Substitutions at an antibody interface with poplar plastocyanin

The starting design was an antibody Fv set against the plastocyanin-like domain of plastocyanin B, a chloroplast electron carrier from Populus nigra. All structures and outcomes here were predicted by computer, and none was checked in the lab.

Target sequence: VDVLLGADDGSLAFVPSEFSVPAGEKIVFKNNAGFPHNVLFDEDAVPSGVDVSKISMSEEDLLNAKGETFEVALSDKGEYTFYCSPHQGAGMVGKVIVN

Starting design, numbered sequentially along each chain: VH: EVQLVESGGGLVQPGGSLRLSCAASGFTLEDYGINWVRQAPGKGLEWVGEIIWYSKRSTTHYAESVKGRFTISRDDSKNSLYLQMNSLKTEDTAVYYCARDRYNFGFDSFDYYAMPPWGQGTTVTVSS VL: DIVMTQTPLSLSVTPGQPASISCKSSQSVPKGRGRYLLNWVLQKPGQSPQRLIYEASKRDSGVPDRFSGSGSGTDFTLKISRVEAEDVGVYYCMQLVFPPTFGQGTKLEIK

Predicted structure:
Amino acid sequence: VDVLLGADDGSLAFVPSEFSVPAGEKIVFKNNAGFPHNVLFDEDAVPSGVDVSKISMSEEDLLNAKGETFEVALSDKGEYTFYCSPHQGAGMVGKVIVN
Amino acid sequence: EVQLVESGGGLVQPGGSLRLSCAASGFTLEDYGINWVRQAPGKGLEWVGEIIWYSKRSTTHYAESVKGRFTISRDDSKNSLYLQMNSLKTEDTAVYYCARDRYNFGFDSFDYYAMPPWGQGTTVTVSS
Amino acid sequence: DIVMTQTPLSLSVTPGQPASISCKSSQSVPKGRGRYLLNWVLQKPGQSPQRLIYEASKRDSGVPDRFSGSGSGTDFTLKISRVEAEDVGVYYCMQLVFPPTFGQGTKLEIK
């Protein structure tokens, strides 16, 4: 599953911002517009027992150029909320449902 | 009524440290983004940093000019946040304001409110 | 960083006449949740800053309807349809996309 970081019009959003994937399927976050971006999972909004440090970029890591990627696969079923740290205040937040 | 009140400004030598406070009343900080903004004498406004409350955590961001030297923290029991300023330079001389700017609740609820207060400001002078 | 450039930097206006302040950004100001994250802030003499306009065009509570904001992309404008003596001060545009940046300010004086 491919997810854009920043919409084509420059809006600060994940595209798509909500989606479903099978457990273990790769999610590819691709830097598109409005960078810098990163992807962090919210420890208060993931399935119980998930260690967000193993699936998140660090706060200091940034994707600065168009086409750079961050890839992750989520094995535990449930809902996961993720965000772009520098743009969290602008509402750059997404949700994935792992089936 | 909704208020933000800054305190803790003063005179400090270059290389010194100072901690500013921003106390909120009439609302709880946990629902809002709060900015620190400064104004050097005779100059315009400059963003210093922000703290965003999100669930049980907060995320902070800083202007490059202060990153590594300034730290924003919170004290939920006092409904207050702090700006710890270390390794102060003469160019940090300014009036420092805290300002509420937006209302942020994550994926399903995200809102911008029309009524953020700015505090009255507290003066920091960094001088030999 | 997005640089915000205000014109004019100083404005002297006869009471009752209109005023217009331009704020241009070095690159398109991104939207968040479909909203421009752009504010207009007024600092009256001897006072702390206060927001007038948010989301480029929405007036804060208590702001007179003679103030209006407009614009998109790289070009944003604050208009005052009829300037009054209480409108004196320095007007700043501010974009809120990381990192937030201000314009240089426009000083409004009464002629």
């Amino acid at each position: 599953v491919d997810v854009l970081l920043g919409a084509d019009d420059g809006s600060l959003a994940f595209v798509p911002s909500e989606f479903s994937v099978p457990a273990g399927e790769k999610i590819v976050f691709k830097n598109n517009a409005g960078f810098p971006h990163n992807v962090l999972f919210d420890e208060d909004a993931v399935p119980s027992g998930v260690d967000v440090s193993k699936i998140s970029m660090s706060e200091e890591d940034l994707l600065n150029a168009k086409g750079e990627t961050f890839e992750v696969a989520l094995s535990d079923k449930g809902e996961y909320t993720f965000y772009c740290s520098p743009h969290q205040g602008a509402g750059m937040v997404g949700k994935v449902i792992v089936n | 009524e909704v208020q933000l009140v800054e305190s803790g400004g003063g005179l400090v030598q270059p290389g010194g440290s100072l901690r500013l406070s921003c106390a909120a009343s009439g609302f709880t900080l946990e629902d809002y983004g709060i900015n620190w903004v400064r104004q050097a004498p005779g100059k315009g406004l400059e963003w210093v940093g922000e703290i965003i409350w999100y669930s049980k955590r907060s995320t902070t961001h800083y202007a490059e000019s202060v990153k590594g030297r300034f730290t924003i923290s919170r004290d939920d029991s006092k409904n207050s946040l702090y700006l710890q300023m270390n390794s102060l330079k003469t160019e940090d001389t300014a009036v420092y304001y805290c300002a509420r700017d937006r209302y942020n609740f994550g994926f399903d609820s995200f809102d911008y409110y029309a009524m953020p207060p700015w505090g009255q400001g507290t003066t920091v002078t960094v001088s030999s | 960083d997005i640089v915000m450039t205000q014109t004019p930097l100083s404005l002297s206006v006869t009471p009752g006449q209109p005023a217009s302040i331009s704020c241009k950004s070095s690159q398109s100001v991104p939207k968040g949740r479909g909203r421009y994250l752009l504010n207009w802030v007024l600092q009256k003499p001897g006072q702390s800053p206060q927001r007038l306009i948010y989301e480029a065009s929405k007036r804060d509570s208590g702001v007179p309807d003679r103030f209006s904001g407009s614009g998109s992309g790289t070009d944003f404008t604050l208009k005052i349809s009829r300037v009054e003596a209480e409108d004196v001060g320095v007007y700043y545009c501010m974009q809120l996309v990381f990192p937030p940046t201000f314009g240089q300010g426009t000083k409004l004086e009464i002629k």

CDR-H2 faced the target's acidic D42, E43 and D44. CDR-H3 and CDR-L1 gathered around target G89, A90 and G91, whose small size left backbone open to hydrogen bonds. VH F107 lay across the target strands carrying E18 and V93 to K95, while VL P30, K31 and V97 met target L12. Each new design was built on, and compared with, the best one so far, called the template.

Design 1. With VH Y112V and VL K31N, predicted affinity sank far below the template's. VH Y112 had hydrogen-bonded to the backbone of target G89, and VL K31 had paired backbone to backbone with target L12. Valine cannot replace a tyrosine hydroxyl, but the variant could not be placed reliably on the target, and either substitution may have been responsible.

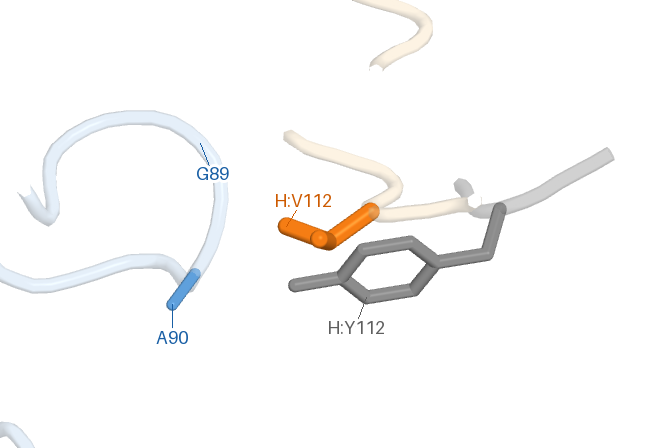
VH Y112V near target G89 and A90, with the old binder overlaid on the new pose, the old side chain gray, the new one orange and target residues blue. Throughout, dashed lines are the polar contacts of just the one model drawn; the discussion ignores those that don't recur across predictions.

Design 2. VH S55Y with VH F107E seemed to hurt modelled binding badly. The serine had hydrogen-bonded to target D44, and the phenylalanine had covered the strand surface. No dependable pose emerged. A glutamate near target E18 could be repelled and a tyrosine could crowd the acidic loop, though the two effects were not separated.

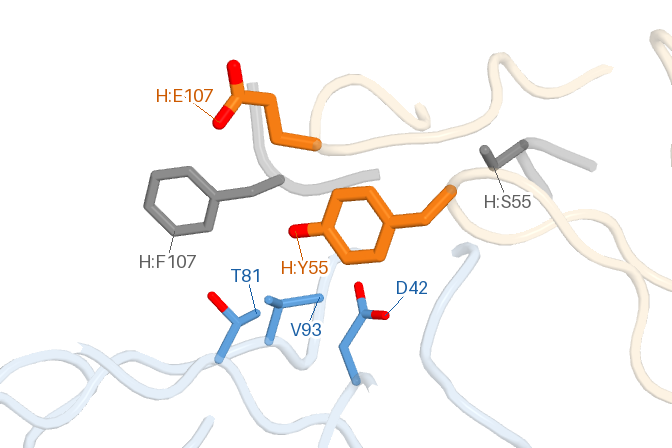
VH F107E and S55Y near target D42, T81 and V93, with the old binder overlaid on the new pose.

Design 3. VH I52W was modelled next and appeared to enhance binding slightly. In CDR-H2, isoleucine had only grazed target Q88 and G89, whereas tryptophan rested against G89. A broad, flat ring probably suited the exposed backbone of a glycine. Nearby, VH S55 switched its hydrogen bond from target D44 to D42, and VH Y54 and H61 lost theirs. This became the template.

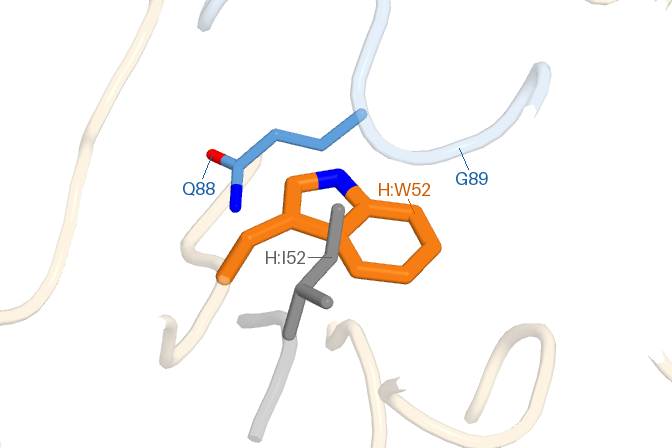
VH I52W beside target Q88 and G89.

Design 4. The sequence containing VH R57W and VL R33Q was predicted to bind far more loosely, and it found no convincing position on the target. VH R57 had been a marginal contact, while VL R33 had lain against target G91 and hydrogen-bonded to its backbone. The shorter glutamine may have fallen short, or the bulky tryptophan may have disturbed CDR-H2.

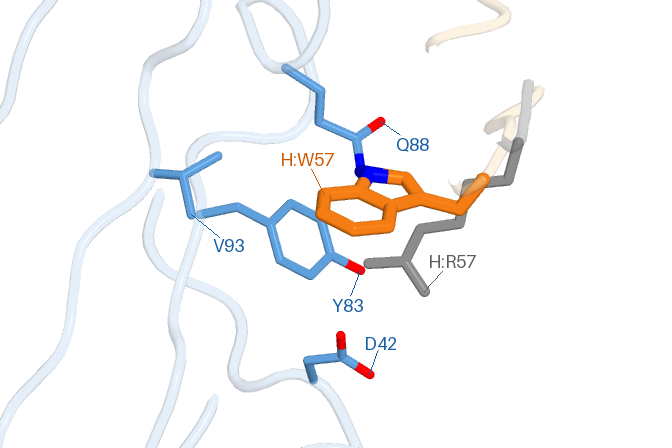
VH R57W near target D42, Y83, Q88 and V93, with the old binder overlaid on the new pose.

Design 5. VH Y103P was classed by the prediction as strongly affinity-reducing. The tyrosine had made no lasting contact with the target, so direct contacts did not explain why the pose became uncertain. Proline restricts the backbone and removes an amide hydrogen, which may have distorted CDR-H3 right beside VH R102, a partner of target G89.

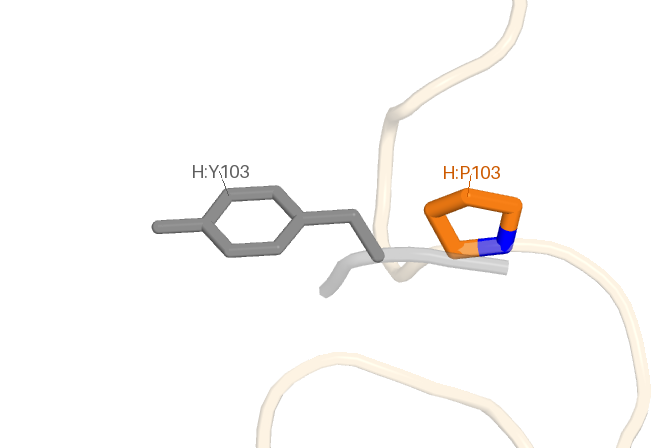
VH Y103P, with no target residue near enough to draw.

Design 6. With VH Y54R, F107I and F110Y, predicted affinity fell below the template's. VH R54 formed a salt bridge with target D42, but both CDR-H3 positions let go: VH I107 left target V93 to K95, and VH Y110 left target G89 to G91. VL R33 and L37 also lost contacts with that loop. These losses plausibly outweighed the new charge pair.

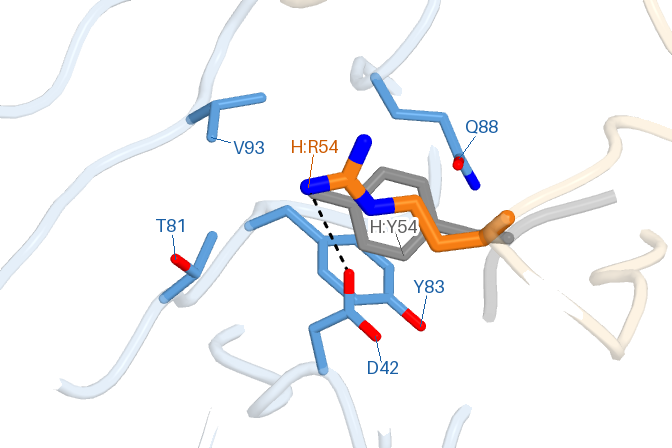
VH Y54R among target D42, T81, Y83, Q88 and V93.

Design 7. VH Y54R, F105Y and D111E together seemed to help modelled binding. Where tyrosine had simply leaned on target D42, arginine again made a salt bridge, and it stayed against target Y83. VH S55 regained its hydrogen bond to target D44, although VH K56 lost its salt bridge there. Neither VH 105 nor 111 held a steady contact before or after, so arginine offered the most visible explanation, without being tested alone. All three substitutions entered the template.

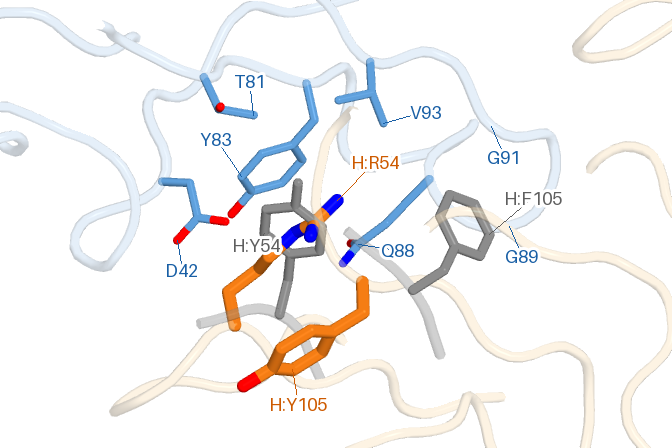
VH Y54R and F105Y with target residues including D42, Y83, G89 and G91.

Design 8. VH Y105F and Y112F were modelled together and appeared to leave binding about the same. VH F105 stayed clear of the target, while VH F112 settled against target A90 and VH F110 against Q88 and G89. The tyrosine at VH 112 had already lost its starting hydrogen bond, so its hydroxyl probably cost little to remove. The added packing brought no clear gain, and the template was kept.

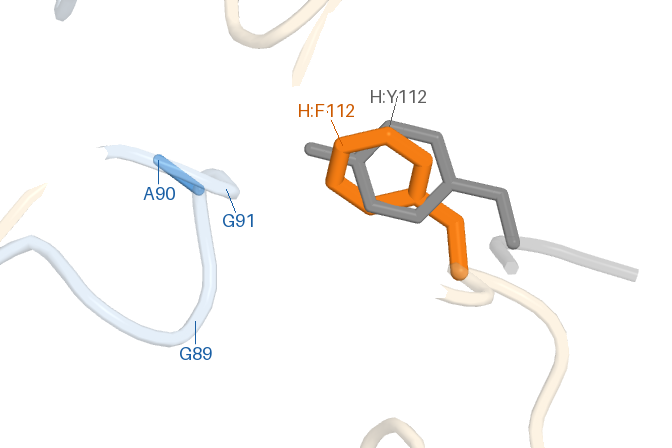
VH Y112F beside target G89, A90 and G91.

Design 9. The sequence containing VH Y105F and VL V97A was predicted to bind more tightly. This time VH F105 lay against target G89 and G91. In CDR-L3, alanine only skimmed target L12, where valine had packed, but neighbouring VL F98 gained contact with target H87. Since Y105F had brought no gain in design 8, its value may have depended on its partner, or the smaller VL residue may have let the Fv seat better. Both were carried forward.

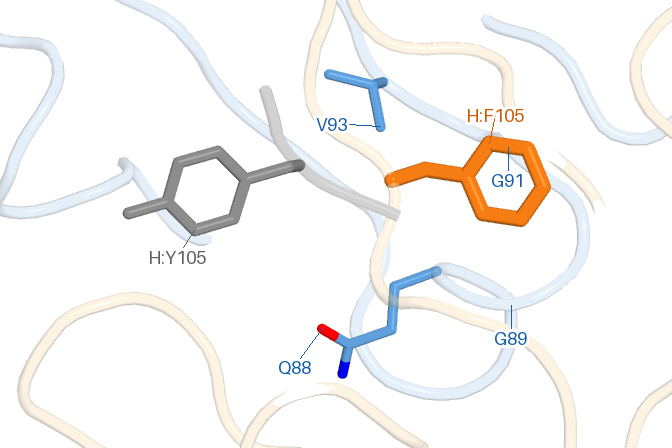
VH Y105F near target Q88, G89, G91 and V93.

Design 10. VH T59K came out as strongly affinity-reducing in the calculation. This CDR-H2 threonine had nestled against target E59 and S85 and hydrogen-bonded to Q88. Lysine might look attractive next to a glutamate, yet it gave no trustworthy pose. Perhaps the site could not accommodate a long side chain ending in a full charge.

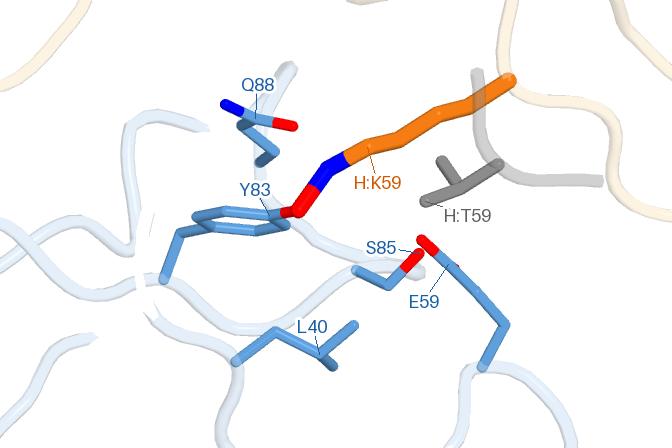
VH T59K among target L40, E59, Y83, S85 and Q88.

Design 11. With VH N104P, VH P116E and VL R33A, predicted affinity dropped below the template's. The two VH positions had little or no target contact before or after. Alanine at VL 33 gave up the hydrogen bond and packing at target G91 and merely brushed A90. That loss was a plausible cause, but the Fv also sat differently, and adding one proline while removing another could have reshaped CDR-H3.

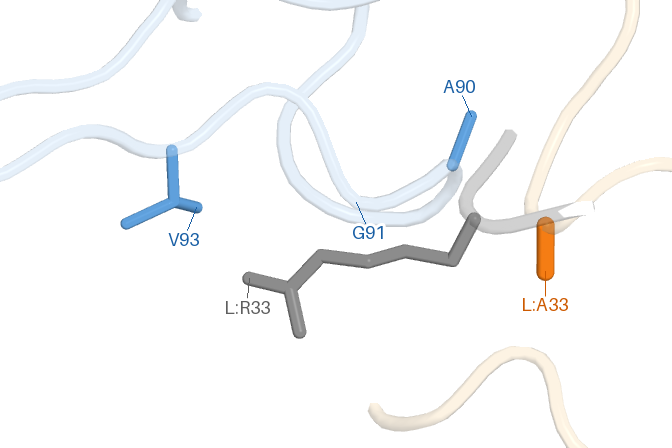
VL R33A near target A90, G91 and V93.

Design 12. VL K31I seemed to hurt modelled binding severely. Isoleucine packed against target L12, an apparently good hydrophobic match, but the backbone hydrogen bond to that residue disappeared. Farther away, VH F107 slipped off target S17 and E18, and new salt bridges from CDR-H2 did not compensate. A side chain that branches close to the backbone may have disfavoured the CDR-L1 shape needed for pairing.

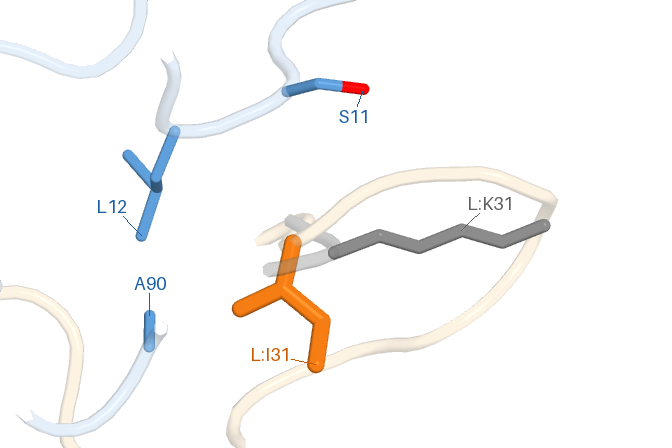
VL K31I beside target S11, L12 and A90.

Design 13. VH G106T and VL Y36I were modelled together and appeared to enhance binding. Threonine only glanced off target V93, as glycine had, and VL 36 made no steady contact in either form. The contacts therefore did not explain the gain, although replacing a flexible glycine could have steadied CDR-H3. The pair joined the template.

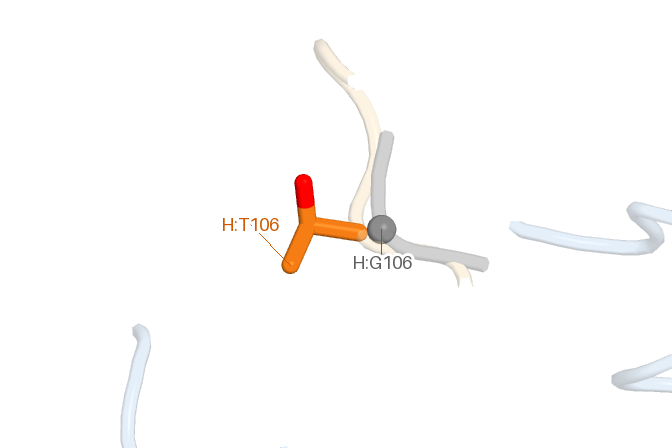
VH G106T, with no target residue near enough to draw.

Design 14. The sequence containing VH R57D and T59Q was predicted to bind about as tightly as the template. Glutamine stayed against target E59 and added hydrogen bonds to target Y83 and S85, so a longer, neutral side chain could fit here. Aspartate, however, put negative charge near target E43, and VH R54 lost its salt bridge to target D42. Gains and losses may have cancelled, and neither substitution was kept.

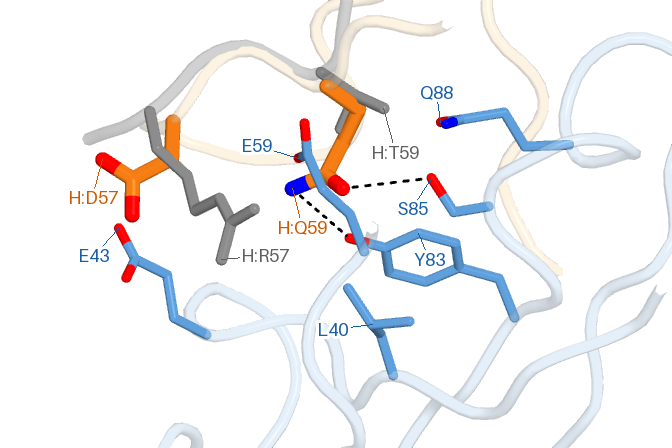
VH T59Q and R57D with target residues including E43, E59, Y83 and S85.

Design 15. VH F107I with VH Y112F was classed by the prediction as roughly affinity-neutral. Isoleucine held target V93 and G94 but no longer reached S17, E18 or K95, and VH F112 made only faint contact with target G89. New packing by VH F105 on target V93, and by VH F110 on A90 and G91, may have made up the difference. The template stood.

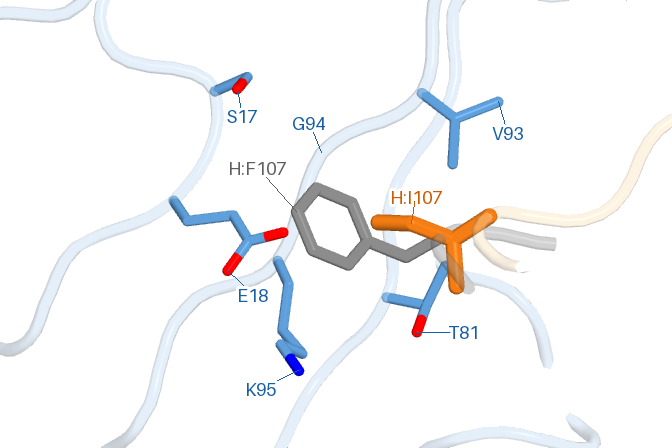
VH F107I near target S17, E18, T81, V93, G94 and K95.

The best overall was design 13, predicted to bind far better than the start. It carried VH I52W, Y54R, G106T and D111E with VL Y36I and V97A, while VH 105 had returned to phenylalanine.

Final sequence: VH: EVQLVESGGGLVQPGGSLRLSCAASGFTLEDYGINWVRQAPGKGLEWVGEIWWRSKRSTTHYAESVKGRFTISRDDSKNSLYLQMNSLKTEDTAVYYCARDRYNFTFDSFEYYAMPPWGQGTTVTVSS VL: DIVMTQTPLSLSVTPGQPASISCKSSQSVPKGRGRILLNWVLQKPGQSPQRLIYEASKRDSGVPDRFSGSGSGTDFTLKISRVEAEDVGVYYCMQLAFPPTFGQGTKLEIK

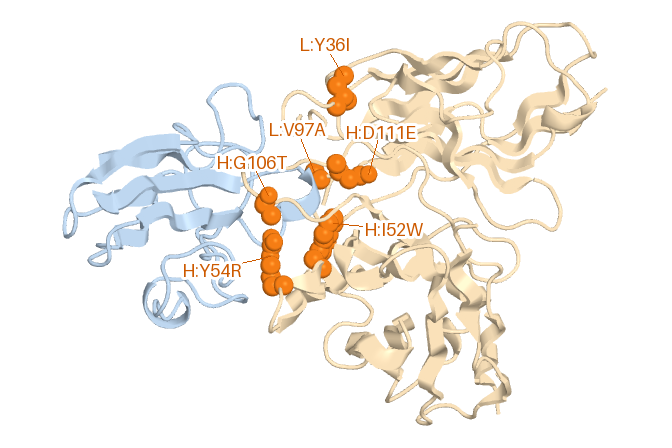
The whole final complex, with the target pale blue, the binder pale orange and side chains that differ from the start as orange spheres.

Taken together, the predictions favoured a binder that covered the target's Q88 to G91 loop with flat rings, tryptophan at VH 52 and phenylalanine at VH 105, while arginines at VH 102 and VL 33 hydrogen-bonded to its backbone. At the acidic D42 to D44 stretch, they favoured arginine at VH 54 beside a small hydrogen-bonding serine at VH 55. VH 59 suited a neutral polar side chain, and VH 107 a hydrophobic one over the target strands, with phenylalanine reaching farthest. In VL, the preferred arrangement kept K31 paired with the backbone of target L12, with nonpolar P30, A97 and F98 against the patch formed by target L12, F35 and P86.

The clearest things to avoid, each predicted to be very costly alone, were proline at VH 103, lysine at VH 59 and isoleucine at VL 31. Glutamate at VH 107, valine at VH 112, bulky rings at VH 55 or 57 and loss of VL R33 were disfavoured too, though tried only in combinations. Extra contacts did not reliably improve predicted binding, and positions with little or no contact still mattered, probably through loop shape.